# A nanobody against the replication initiator DnaA

## The starting interface

The starting design is a 119-residue nanobody (VHH) that meets its target with framework residues as well as its three CDR loops. The target is the chromosomal replication initiator protein DnaA from Gammaproteobacteria, possibly a single domain of it.

Target sequence: MSLSLWQQCLARLQDELPATEFSMWIRPLQAELSDNTLALYAPNRFVLDWVRDKYLNNINGLLNDFCGADARSCVLRWVLSQPARCRKER

Starting nanobody: QVQLVESGGGLVQAGGSLRLSCAASGYPFSTLTIGWYRQAPGKERELVAGISSRGGSTYYADSVKGRFTISRDNAKNTVYLQMNSLKPEDTAVYYCAALIRGSPGYAYWGQGTQVTVSS

The two are predicted to dock like this:
Amino acid sequence: MSLSLWQQCLARLQDELPATEFSMWIRPLQAELSDNTLALYAPNRFVLDWVRDKYLNNINGLLNDFCGADARSCVLRWVLSQPARCRKER
Amino acid sequence: QVQLVESGGGLVQAGGSLRLSCAASGYPFSTLTIGWYRQAPGKERELVAGISSRGGSTYYADSVKGRFTISRDNAKNTVYLQMNSLKPEDTAVYYCAALIRGSPGYAYWGQGTQVTVSS
């Protein structure tokens, strides 16, 4: 079983970042890959803004590494998650 | 649960300084990552500064780097935004926001404080 693109990125980010930063900012993200676009879903606006501004270069570098090795051109898209019925965001 | 109260807004001339306070209650302060957002009329709110729950990591938007400083005082359960060299484009309602370490899925928001920078 091969790792998904996002799982490969997660493994590298977990190794490269302090554990507290990874747990706080990276682990809450969900991902979908379609047509070489990796959509990252943040649970609220604060997480989205912080991660996009602080970790964009790290994540893009990993996409270039993994997708380039497979002769693919991957792009990143940031999405604010829809709240689940049991979760609240303000 | 987490309650945030901003204060320190007001009218100030361009080039002046102002210090905003965000007092937090209702949850252990040491677990809160706090950010300052601002929203000018007709614009989307934007994150301008943030400070991690233990103070080891900070964030500043490019538009405020070198002019704004965020800090936290754990004894007073308060985060400060020192705003220097203010410009008319800094005019906005400033909100603080909080994330709980271990539960960053929900963001808490204050009611805001108005900052007006006159030319």

Numbering runs sequentially along each chain and follows no antibody scheme. All structures and binding effects here are computed, and none has been tested by experiment.

The binder's Thr33, in CDR1, rests on target Trp25, while Leu99, in CDR3, covers a hydrophobic patch of target Met24, Trp25, Phe46 and Val47. Framework residues Tyr37 and Leu47 lie against target Phe46 and Asp49, and Tyr59, in CDR2, lies along target Trp50, Asp53 and Lys54. Each mutant is compared with the current lead, the best design up to that point.

## CDR2, CDR3 and the Met24–Trp25 patch

With I51S/P104S, computed binding goes down sharply. In the starting binder, Ile51 of CDR2 only grazes target Trp50, while Pro104 of CDR3 sits against target Met24 and Pro28 and hydrogen-bonds through its backbone to Asn44. The mutant has no reliable pose. Serine may loosen the loop that proline restrains, or deprive the fold of isoleucine's bulk.

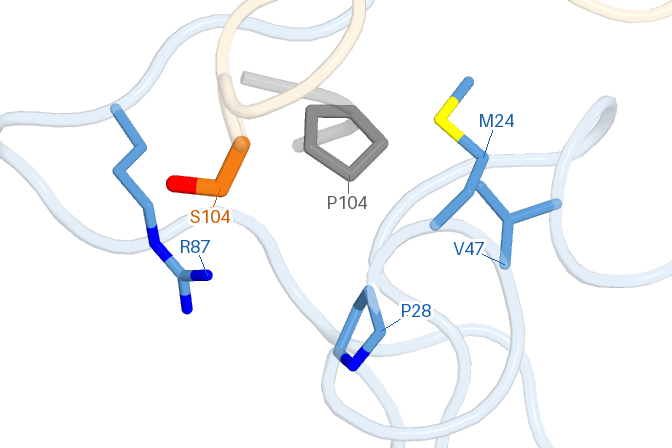
P104S is overlaid on the earlier design's pose near target Met24 and Pro28, with the old side chain gray, the new one orange and target residues blue. Each close-up shows one of several predicted models, with close polar atoms joined by dashes; only those that persist from model to model count as bonds in the text.

Y59F/Y106F is expected to be a much weaker binder. Each edit removes only a hydroxyl, one from Tyr59 beside target Trp50, Asp53 and Lys54, the other from CDR3's Tyr106, which just brushes target Asn44. Even so, the complex cannot be modelled with confidence. A polar group may matter at one of these sites, though the contacts do not say which.

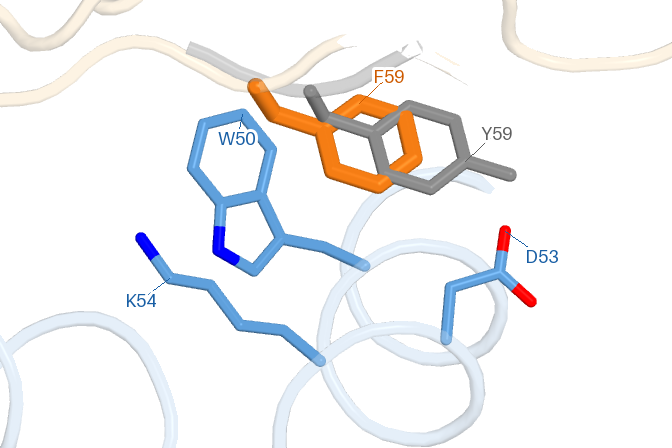
Y59F is shown with target Trp50, Asp53 and Lys54.

Predicted affinity rises with T33A/L99Y, which becomes the current lead. Binder Tyr99 covers the same patch as leucine, now with an aromatic ring, and Ala33, although smaller than threonine, reaches target Met24 and Phe46 as well as Trp25. Binder Ser52 gains a hydrogen bond to target Glu21, while the salt bridge from binder Glu44 to target Arg45 disappears. A small residue beside a large ring plausibly lets the surfaces fit more closely, but the credit belongs to the pair.

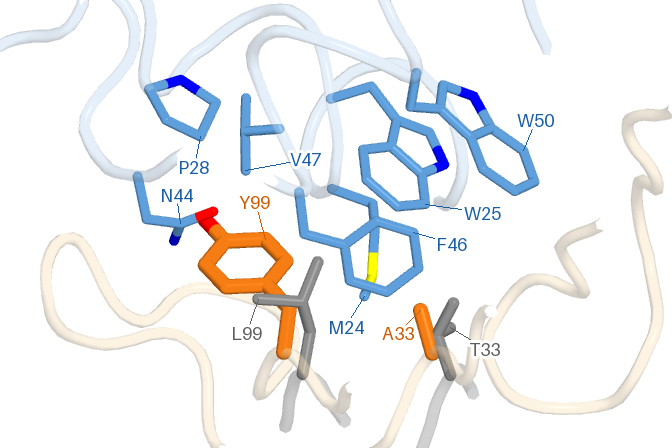
L99Y and T33A appear with target Met24, Trp25, Phe46 and Val47.

The predicted effect of I34S/P104G is strongly negative. Position 34, in CDR1, hardly meets target Phe46 before or after, and Gly104 gives up proline's faint contact with target Pro43. Elsewhere, the binder's Ser52 and Ser57 lose target Glu21. Since neither edited residue was contributing much contact, the cost may lie in a less well supported fold or a floppier CDR3.

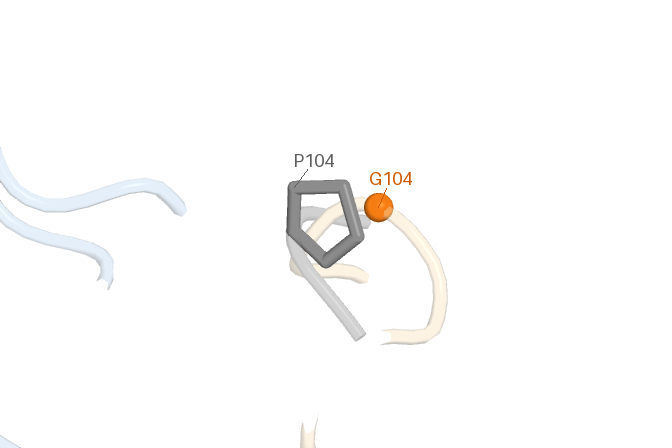
The close-up of P104G has no target residue near enough to draw.

For Y99L/Y106E, predicted affinity falls steeply, and no dependable pose emerges. Binder Tyr99 had covered the hydrophobic patch, whereas Tyr106 only skimmed target Asn44 and Arg85. Leucine served in the starting design, but it may fill the space poorly next to Ala33. The new charge at 106 could also contribute.

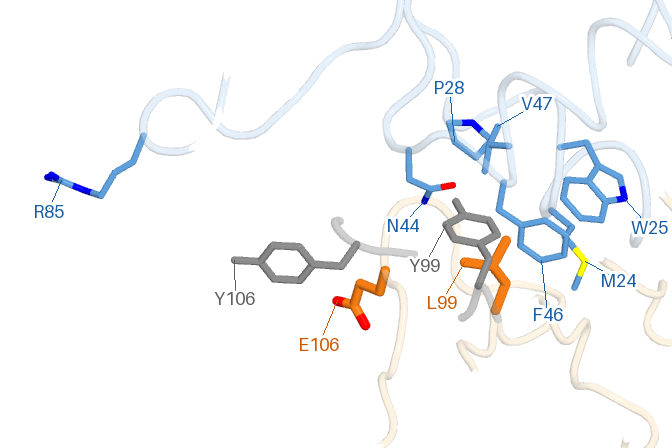
Y99L and Y106E are drawn among target Met24, Trp25, Asn44, Phe46 and Arg85.

## The Trp50 side and the Asn44 loop

G50Q/I51Y sends computed binding far down. Both original CDR2 residues make only glancing contact with target Trp50, and the mutant cannot be placed reliably. Glutamine and tyrosine add bulk, so crowding of the interface or of the nanobody's own fold is a reasonable inference.

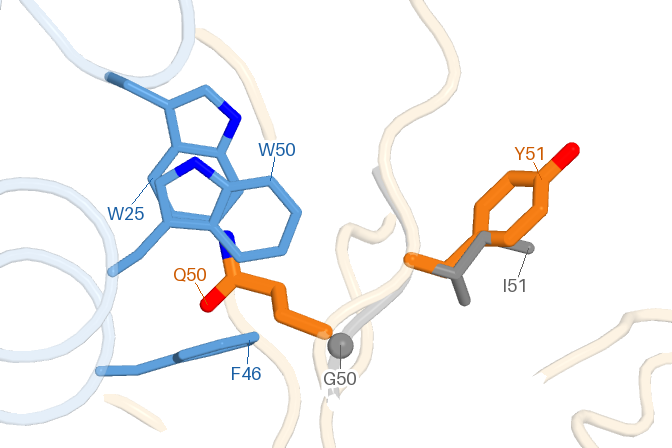
G50Q and I51Y are overlaid on the earlier design's pose beside target Trp25, Phe46 and Trp50.

Y59W/R101K likewise has a large negative predicted effect. In the current lead, Tyr59 lies on target Trp50 and hydrogen-bonds to Asp53, while Arg101 of CDR3 leans on target Met24. The mutant has no trustworthy pose. Lysine keeps the charge, so suspicion falls more on tryptophan, which is bulkier than tyrosine and lacks its hydroxyl, although neither edit is tested alone.

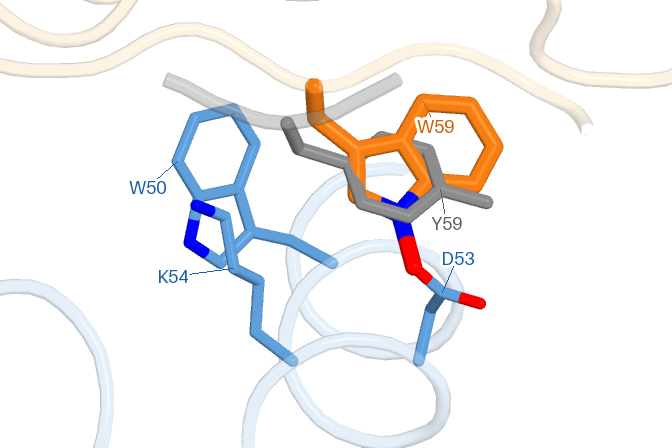
Y59W is seen with target Trp50, Asp53 and Lys54.

R101A/A107I is expected to be a stronger binder and takes over as the current lead. Ala101 still touches target Met24, so that contact needs no long, charged side chain. At CDR3 position 107, alanine reached only target Asn44, whereas isoleucine extends over Arg45 and Phe46 too. Binder Tyr37 trades its packing on Phe46 for a hydrogen bond to that residue's backbone. The added nonpolar coverage is a likely source of the gain.

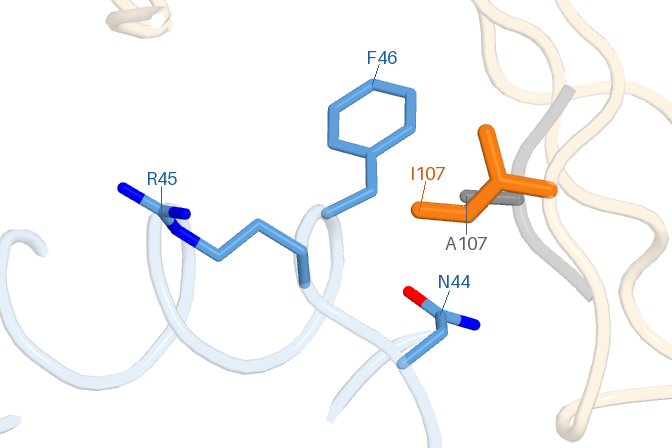
A107I is shown against target Asn44, Arg45 and Phe46.

## The rim of the hydrophobic patch

Computed binding goes down with A97I/Y99W. In CDR3, Ile97 makes firmer contact with target Phe46 than alanine did. However, Trp99 retains only target Trp25 and Val47, losing tyrosine's packing on Met24 and Phe46 and its hydrogen bond to the Met24 backbone. The two enlarged side chains may compete for the space over Phe46.

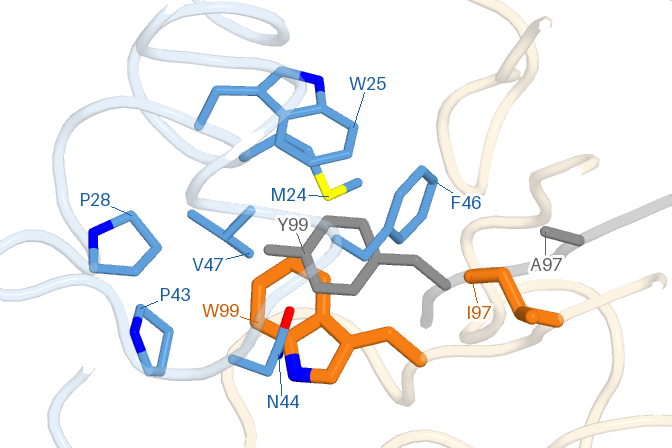
Y99W and A97I appear with target Met24, Trp25, Phe46 and Val47.

A33N/S53A lowers predicted affinity. Asn33 only grazes the target residues that alanine sat against, Met24, Trp25 and Phe46, and CDR2's Ala53 loses serine's contact with Met24. Binder Tyr99 also slips off Met24 and Trp25. A larger, polar amide at 33 probably suits this tight, greasy spot poorly.

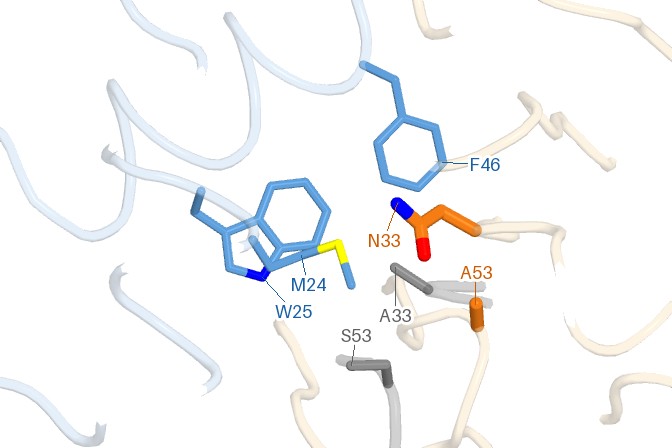
A33N and S53A are drawn with target Met24, Trp25 and Phe46.

The predicted effect of S53L/G102S is positive, and this mutant becomes the current lead. Binder Leu53 touches target Met24 as serine did, but offers a larger nonpolar surface to the methionine, while Ala33 no longer reaches it. CDR3 position 102 has no lasting target contact as either glycine or serine. Leucine is the more obvious explanation, though an effect of Ser102 on loop shape cannot be excluded.

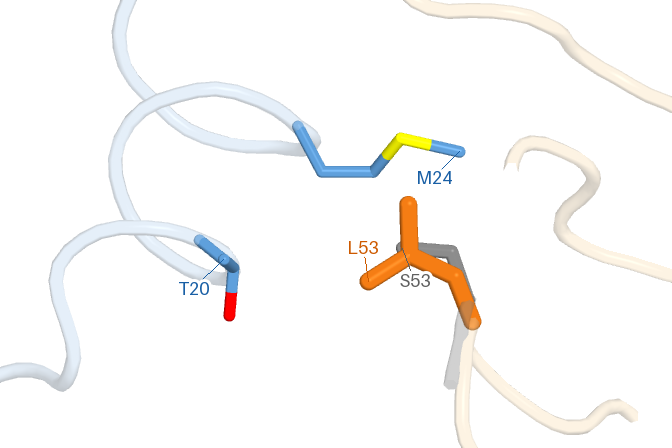
S53L is shown beside target Thr20 and Met24.

A33Q/S52T is expected to be a far weaker binder. In the current lead, Ser52 of CDR2 hydrogen-bonds to target Glu21 and Trp25 and rests on Trp50. Threonine also has a hydroxyl, yet is left just brushing Trp25, and Gln33 contacts Met24 in place of Trp25. Binder Tyr37, Thr58 and Tyr99 lose hydrogen bonds as well, which suggests that the added bulk shifts the whole interface.

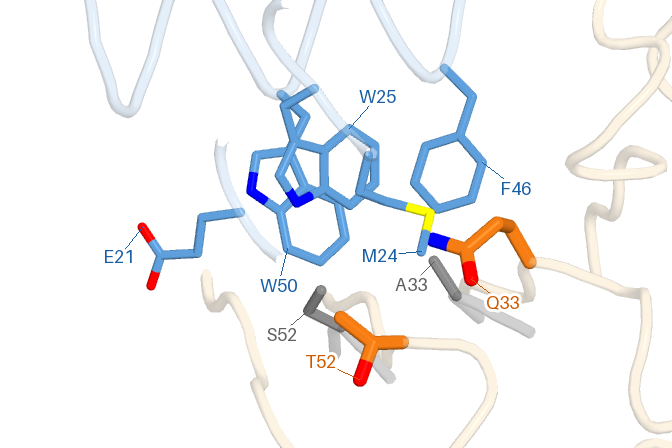
S52T and A33Q appear with target Glu21, Met24, Trp25 and Trp50.

With G35S/Y99D, predicted affinity falls a long way, and the binder has no credible pose. Gly35, in CDR1, was only marginally in contact with target Phe46, but Tyr99 spanned the hydrophobic patch. Aspartate removes the ring and brings a charge to nonpolar surface, a likely penalty, to which Ser35 may add crowding.

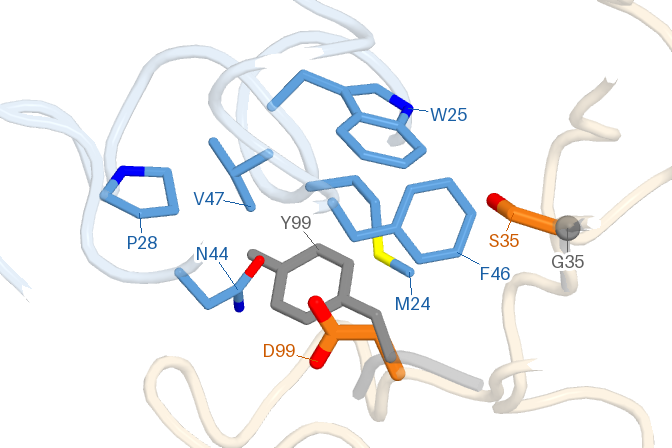
Y99D and G35S are overlaid on the earlier design's pose near target Met24, Trp25, Phe46 and Val47.

## Glu21 and the flanks of the site

Y59N/Y106N leaves computed binding about the same, so the current lead stays. Binder Asn59 loses target Asp53 but still touches Trp50 and Lys54, and it hydrogen-bonds to the Trp50 backbone. Tyr106 by now lies against target Cys86, Arg87 and Lys88, contacts that asparagine gives up. Neither ring appears essential here. Given the earlier results with phenylalanine and tryptophan, a well-placed polar group may be what counts at 59.

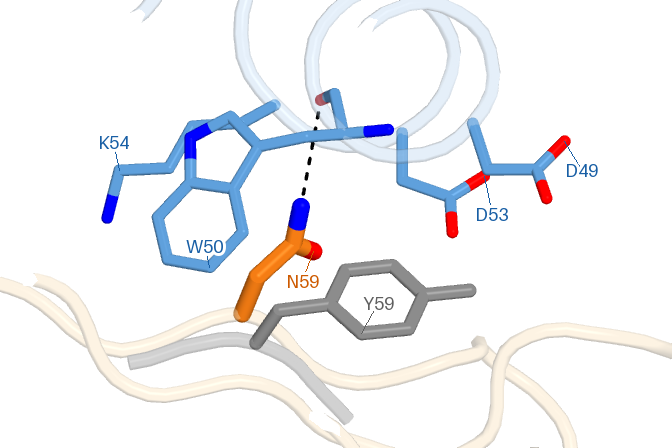
Y59N is seen with target Trp50, Asp53 and Lys54.

The predicted effect of S52E/S57N is roughly neutral, and it is not carried forward. Binder Glu52 keeps the hydrogen bond to target Trp25 and adds contact with Met24, but no longer bonds to Glu21. Its CDR2 neighbor Asn57 takes over that role, where serine had hardly made contact, while Leu53 leaves Met24. Gains and losses seem to cancel, and position 52 evidently can accept a longer side chain.

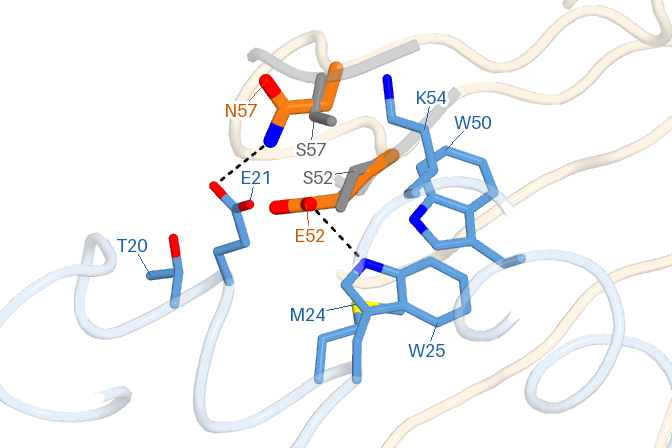
S52E and S57N are drawn with target Glu21, Met24, Trp25 and Trp50.

For A33V/S57R, computed binding goes down by a wide margin. Binder Arg57 forms a salt bridge with target Glu21, but Ser52 loses its hydrogen bonds to Glu21 and Trp25 and its contact with Trp50. Val33 meets target Met24 and Phe46 in place of Trp25. An exposed ion pair apparently cannot make up for this disruption, which either edit could cause.

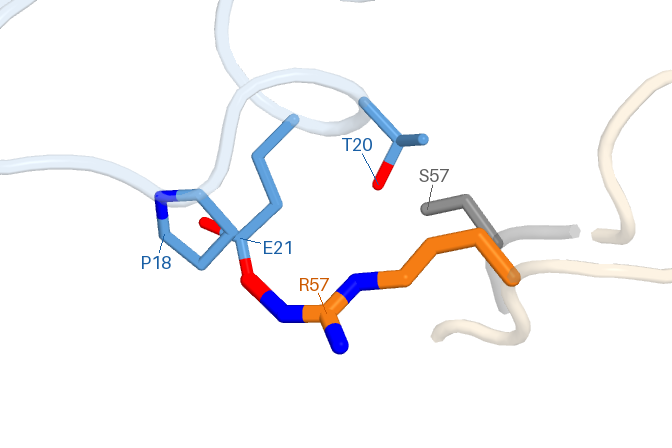
S57R is shown near target Pro18, Thr20 and Glu21, with the old binder overlaid on the new pose.

Y99L/Y106E, now made on the current lead, is again expected to be a weaker binder, though less drastically. Leu99 still covers target Met24, Trp25 and Phe46, but lacks tyrosine's reach to Val47 and its hydrogen bond to the Met24 backbone. Glu106 loses target Cys86, Arg87 and Lys88. Since the asparagine mutant shed those contacts without evident cost, Tyr99 is the likelier loss, although glutamate's charge may matter too.

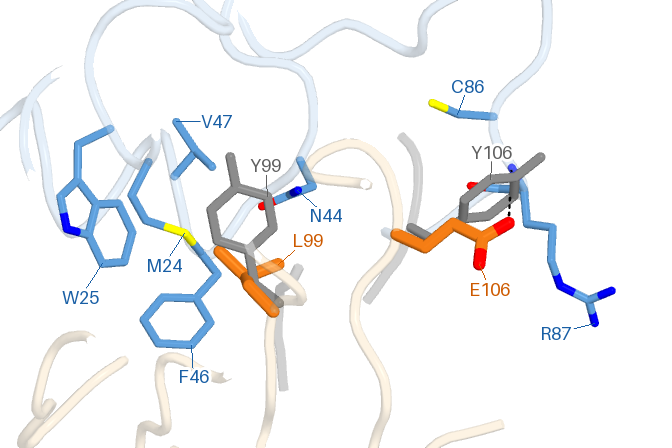
Y99L and Y106E appear with target Met24, Trp25, Phe46, Val47, Cys86 and Arg87.

## What the target asks of a binder

The best design carries T33A/S53L/L99Y/R101A/G102S/A107I. It is expected to be a much stronger binder than the start, and its modelled interface is moderately confident.

Final nanobody: QVQLVESGGGLVQAGGSLRLSCAASGYPFSTLAIGWYRQAPGKERELVAGISLRGGSTYYADSVKGRFTISRDNAKNTVYLQMNSLKPEDTAVYYCAAYIASSPGYIYWGQGTQVTVSS

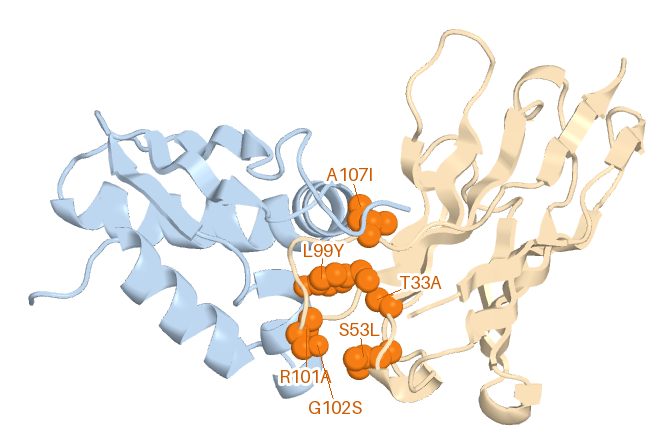
The final complex shows the target in pale blue, the binder in pale orange and the side chains that differ from the start as orange spheres.

The predictions favor close coverage of target Met24, Trp25, Phe46 and Val47. Tyrosine at binder position 99 supplies both packing and a hydrogen bond to the target backbone, with a small alanine at 33 alongside. Nonpolar Leu53, Ala101 and Ile107 line the rim, and framework Tyr37 and Leu47 hold the target's Phe46 and Asp49.

Around this core, the models favor hydrogen-bonding side chains in CDR2: one at 52 for target Trp25, one at 52 or 57 for Glu21, and tyrosine or asparagine at 59 beside Trp50. Binder Pro104 is best kept, as are Ile34, Gly35, Gly50 and Ile51, despite the slight target contact of the latter group.

Because edits came in pairs, individual preferences remain inferences. With that caution, the predictions argue against anything larger than alanine at 33, against leucine, tryptophan or aspartate at 99, and against gaining a salt bridge at the expense of the hydrogen bonds around target Trp25.